Designing a nanobody against an acyl-CoA thioester hydrolase

How do you get a grip on a surface where charge and grease sit side by side? That is the problem posed by this site on an acyl-CoA thioester hydrolase from Desulfuromonadales. Its strands and loops mix arginines, with their charged tips and oily stems, among small polar and hydrophobic residues. Every structure and outcome here comes from computation, and no affinity has been measured.

Here is the target: MPQAAVEFEVRYAETDQMGVVHHANYLVWFELARTRYCAEAGLPYPEIEARGYLMIITRAEQDYRRAARYGDTIRASCRLDRISRRGLQFNYRIERGDELLTTGSTRHIWVKKDSLQPCSLPGELQEKFTDRDK

And here is the starting nanobody: QVQLVESGGGLVQAGGSLRLSCAASRSNFPFFFMGWYRQAPGKQRELVADIYIGGSTDYADSVKGRFTIARDNAKNTAYLQMNSLKPEDTAVYYCNAGDPDNEFDSLWGQGTQVTVSS

Numbering runs sequentially along each chain, without an antibody scheme. Mutations are always in the nanobody, which at the outset has no reliably modelled position on the target.

We begin with D58S in CDR2 and F104S in CDR3, and the pair is predicted to be deleterious. A charge and an aromatic ring each give way to a small hydroxyl, but with no trustworthy pose we cannot say which loss matters.

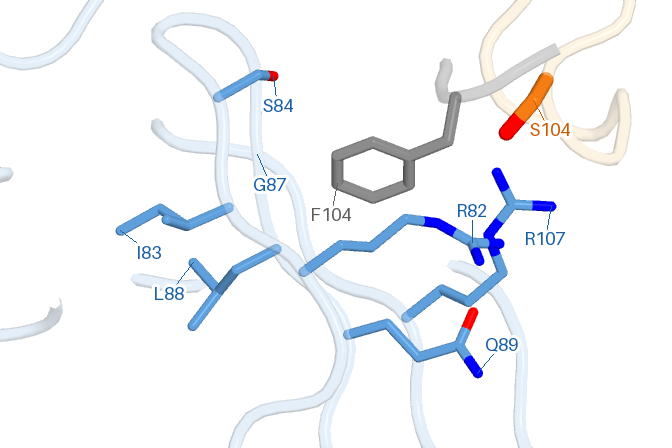
F104S near target R82, I83 and L88, with the old side chain gray, the new one orange and target residues blue. These views use one predicted model apiece and draw its polar contacts as dashes; the text follows the consensus of the predictions, so the two can differ.

Back on the starting sequence, P100K and F104H in CDR3 are predicted to be neutral. The loop gains a positive charge and a more polar ring, and the nanobody still finds no definite place.

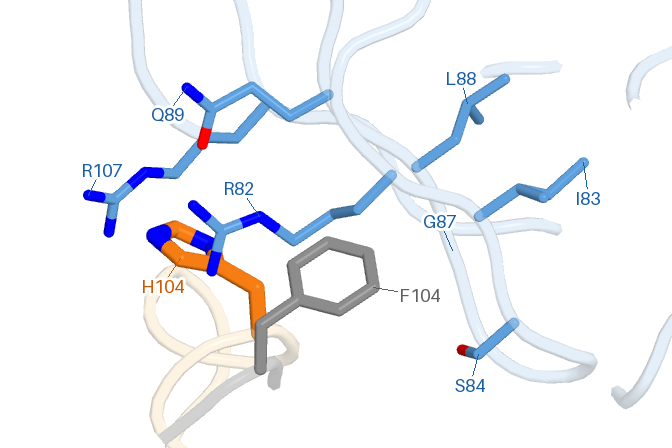
F104H beside target R82, L88 and R107.

F104L with D105E is also expected to make little difference. One position stays hydrophobic and the other acidic, and the pose stays uncertain.

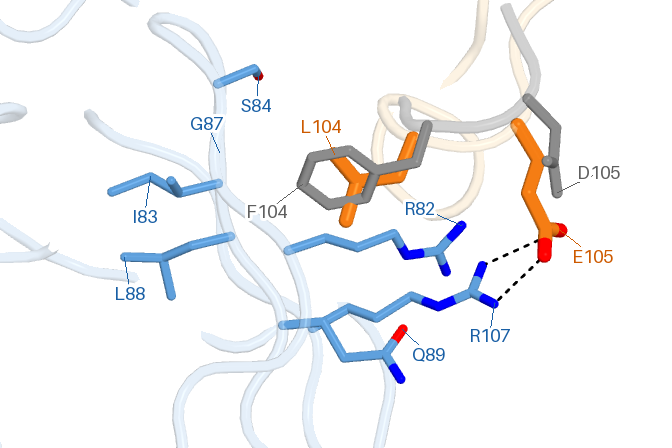
F104L and D105E near target R82, S84 and L88.

Next come S56L in CDR2 and F104Q, which are expected to hurt. One loop becomes greasier and the other more polar, with no dependable contacts to explain the decline.

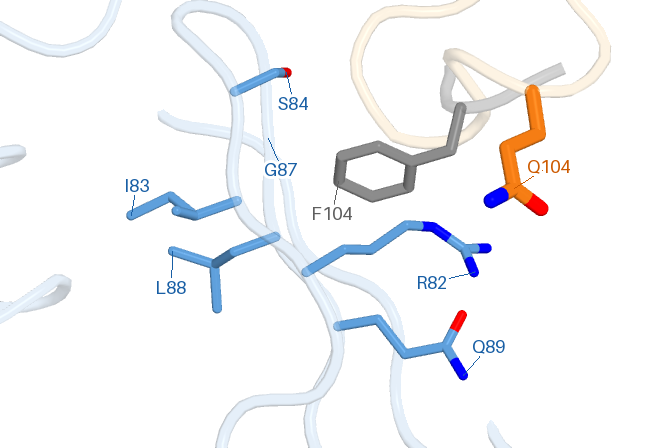
F104Q with target R82, I83 and Q89.

For N96D and F104D, both in CDR3, the prediction is neutral. Acids might seem natural partners for arginines, yet these two do not settle the nanobody onto the target.

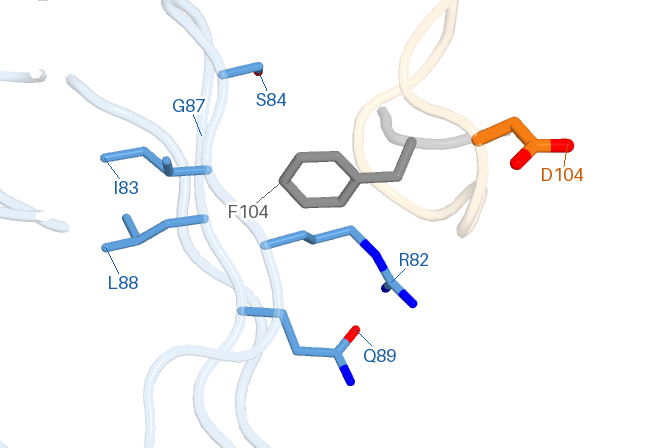
F104D beside target R82, S84 and L88.

In CDR1, F32E with G35I is predicted to be deleterious. An acid replaces a ring, and a branched side chain appears where there was none. Again we have no pose to interpret.

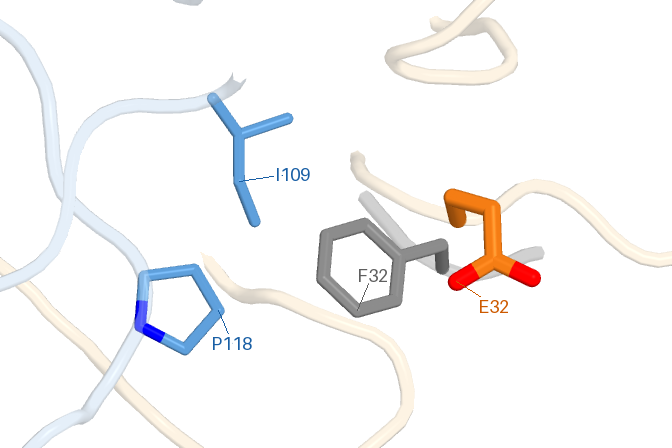
F32E near target I109 and P118.

Now take G35A in CDR1 with S106P in CDR3. This design is expected to help greatly, and becomes the best design so far. A credible pose emerges, although A35 only grazes target R86 and P106 makes no lasting contact. Alanine is less flexible than glycine, and proline restrains the backbone, so they may work by shaping the nanobody itself. We cannot divide the credit, and both carry forward.

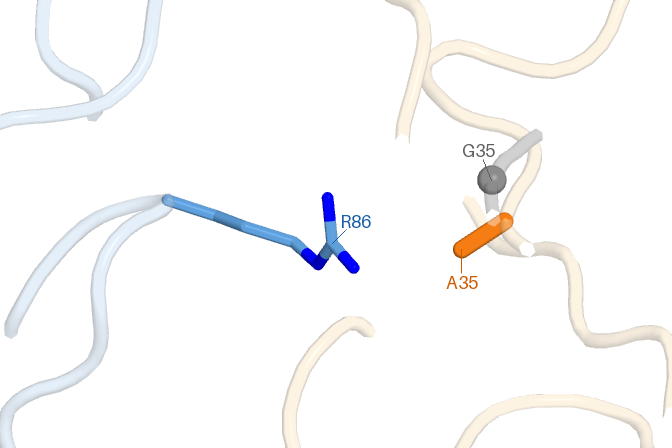
G35A beside target R86.

On that background, F33Y in CDR1 and Y52V in CDR2 are predicted to be strongly deleterious. Before, F33 lies against target R86, while Y52 touches R86, P118, C119 and S120 and hydrogen-bonds to S120. Afterward, the pose is uncertain again. Valine lacks tyrosine's reach and hydroxyl, a plausible cause, though the added hydroxyl at 33 could also interfere.

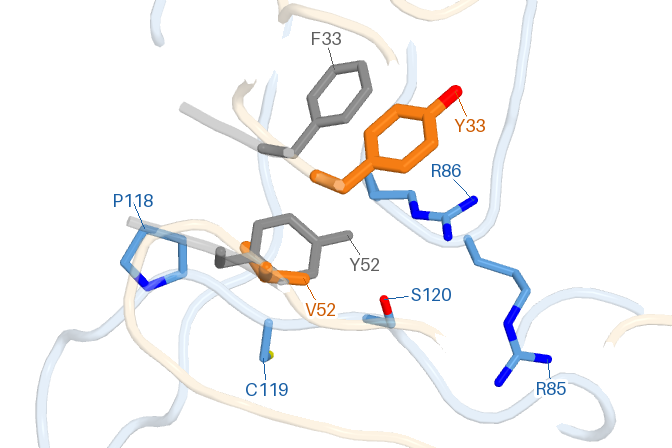
Y52V and F33Y with target R86, P118, C119 and S120.

P100V and E103A in CDR3 are predicted to be beneficial. P100 rests on target T58 and I109, whereas valine just brushes I109. Position 103 packs on target R86 as either glutamate or alanine, so the acid seems dispensable. Meanwhile, nanobody framework residue Y37 gains a hydrogen bond to R86. The mutated residues add no contacts, so the benefit may be indirect. This is now the best design so far.

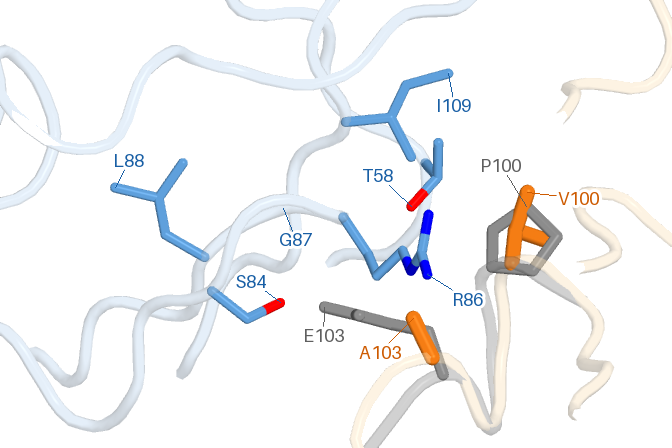
E103A and P100V near target T58, R86 and I109.

In the same loop, V100G with D101G is expected to hurt. Position 100 still touches the target only lightly, and 101 keeps its backbone hydrogen bond to target R107. Nanobody D105 even gains a salt bridge to R82. The contacts don't explain the loss; perhaps adjacent glycines leave the loop too loose.

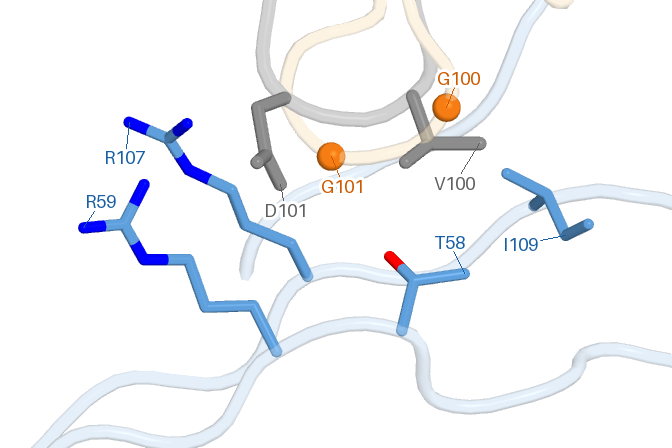
D101G and V100G beside target T58, R107 and I109.

Consider F33I with F104Y, for which the prediction is strongly deleterious. Isoleucine still meets target R86. F104 sits against target R82, I83, S84, G87 and L88; tyrosine gives up I83 and S84 and hydrogen-bonds to Q89 and R107. Around R86, nanobody Y37 and Y52 lose their hydrogen bonds and D50 its packing, while N96 gains a hydrogen bond. Other new bonds reach the backbone of target P118 and C119. Apparently these additions cannot make up for the disturbed fit, though either mutation could be responsible.

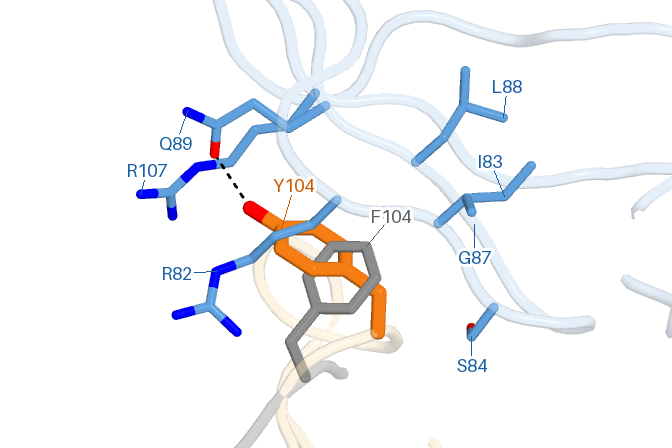
F104Y with target I83, S84, Q89 and R107.

D58L in CDR2 and A103G in CDR3 are predicted to be deleterious. Leucine cannot replace the salt bridge from D58 to target R85, and nanobody D50 loses its bridge to R85 too. Glycine reduces the packing on R86 to a glancing touch. D105 again pairs with target R82, but that seems too little compensation.

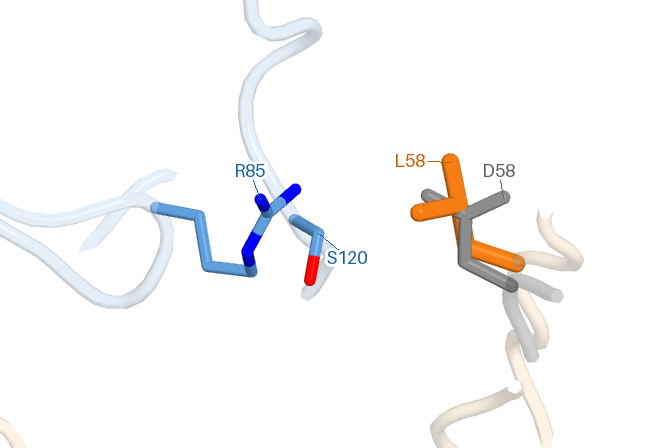
D58L near target R85 and S120.

Then we have S56V in CDR2 and A103I in CDR3, which are expected to help. Serine touches target C119, and valine adds Q117. Isoleucine extends alanine's contact with R86 to G87 and R107. Nanobody F104 now also reaches R107, and the bridge from D105 to R82 forms. Branched hydrocarbons can lie along arginine and glutamine stems, so fuller packing is a reasonable explanation. Both mutations join the best design so far.

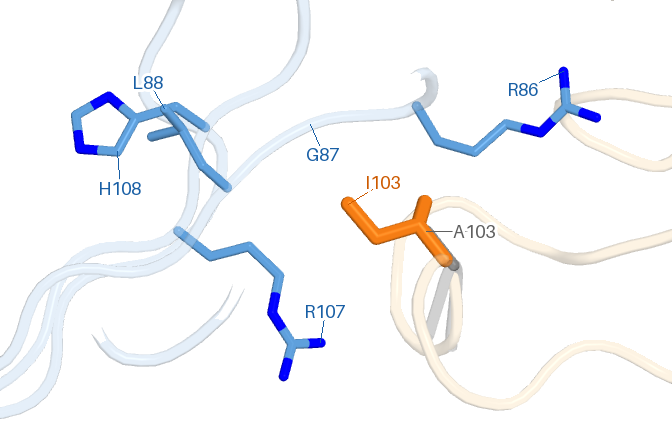
A103I beside target R86, G87 and R107.

F31L in CDR1 with I53V in CDR2 comes out neutral in the prediction. Neither residue at 31 holds a contact, and both at 53 merely skim target P118. These positions look peripheral, and we keep the originals.

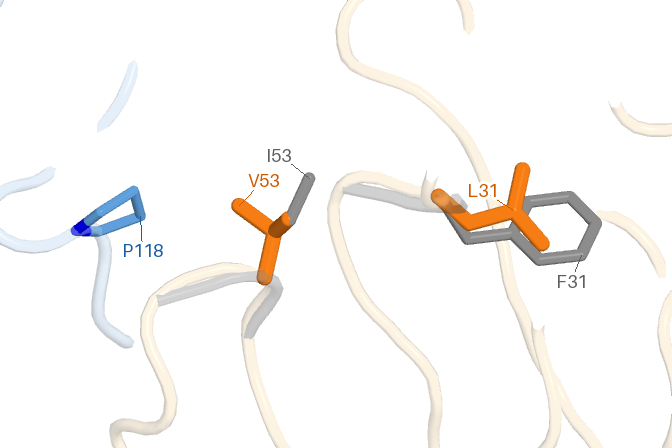
I53V and F31L with target P118.

Y52M together with F104S is expected to hurt badly. Methionine still packs on target R86, P118 and C119, but loses tyrosine's hydrogen bonds to R86 and S120. Serine retains only R82, abandoning the ring's contacts with I83, S84, G87, L88 and R107, and nanobody I103 slips off R107 too. Two broad contact patches suffer at once, so we cannot apportion the damage.

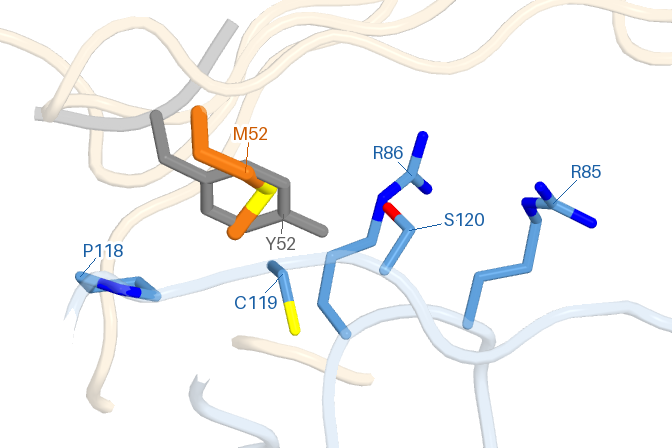
Y52M near target R86, P118, C119 and S120.

With F32W in CDR1 and I103F in CDR3, the predicted effect is neutral. Tryptophan keeps target I109 and P118 and adds R86. Phenylalanine keeps isoleucine's partners and adds I109, which nanobody V100 now packs against too. But nanobody Y52 loses its packing on R86, and F104 loses G87. The extra bulk seems to trade one contact for another, and neither mutation is kept.

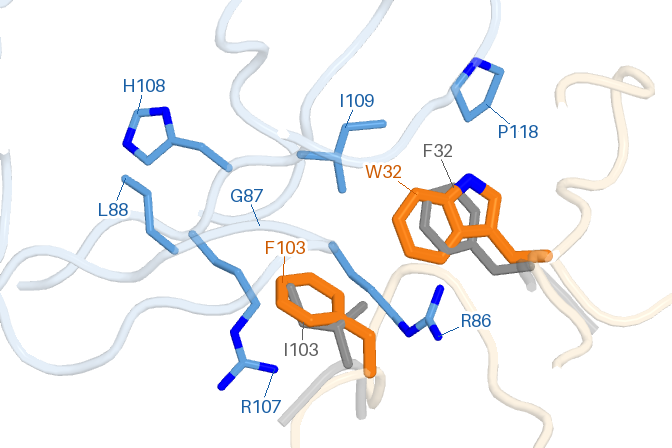
I103F and F32W with target R86, R107, I109 and P118.

The best design overall therefore carries G35A, S56V, P100V, E103I and S106P. It is predicted to be far better than the start, with a confidently modelled interface.

Here is its sequence: QVQLVESGGGLVQAGGSLRLSCAASRSNFPFFFMAWYRQAPGKQRELVADIYIGGVTDYADSVKGRFTIARDNAKNTAYLQMNSLKPEDTAVYYCNAGDVDNIFDPLWGQGTQVTVSS

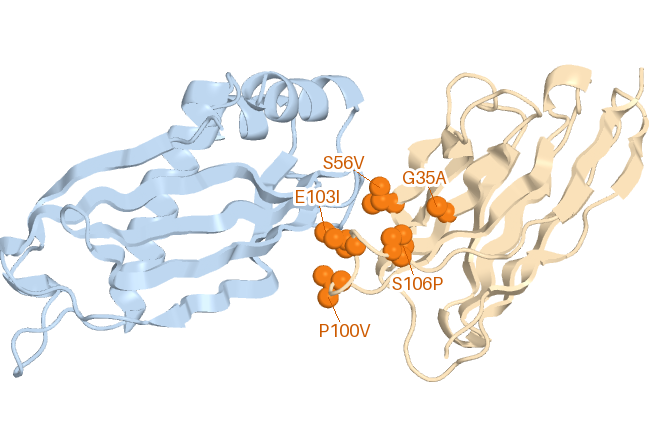
The final complex, with the target pale blue, the nanobody pale orange and side chains that differ from the start as orange spheres.

So what does this target want? The predictions favor a binder that meets both the tips and the stems of its arginines. Acids at nanobody positions 50, 58 and 105 supply the salt bridges: D50 to target R85 and R86, D58 to R85, and D105 to R82. Nanobody F33 packs on R86, Y37 hydrogen-bonds to it, and L47 lies against R85.

Two aromatic residues make the broadest contacts. Position 52 favors tyrosine, whose ring and hydroxyl serve target R86 and the P118 to S120 loop. Position 104 favors phenylalanine, spread across the strands around R82 and L88. Around them, the predictions favor moderate hydrophobic side chains at 56, 100 and 103, a ring at 32 against target I109 and P118, and alanine at 35 together with proline at 106.

The designs that fare poorly suggest avoiding new glycines in CDR3, loss of the acid at 58, and replacement of F33, Y52 or F104 once the pose is established. Those mutations all come in pairs, so each individual lesson is an inference. Across the modelled designs, an extra hydrogen bond or a bigger ring is no guarantee of a gain when it comes at the cost of existing contacts.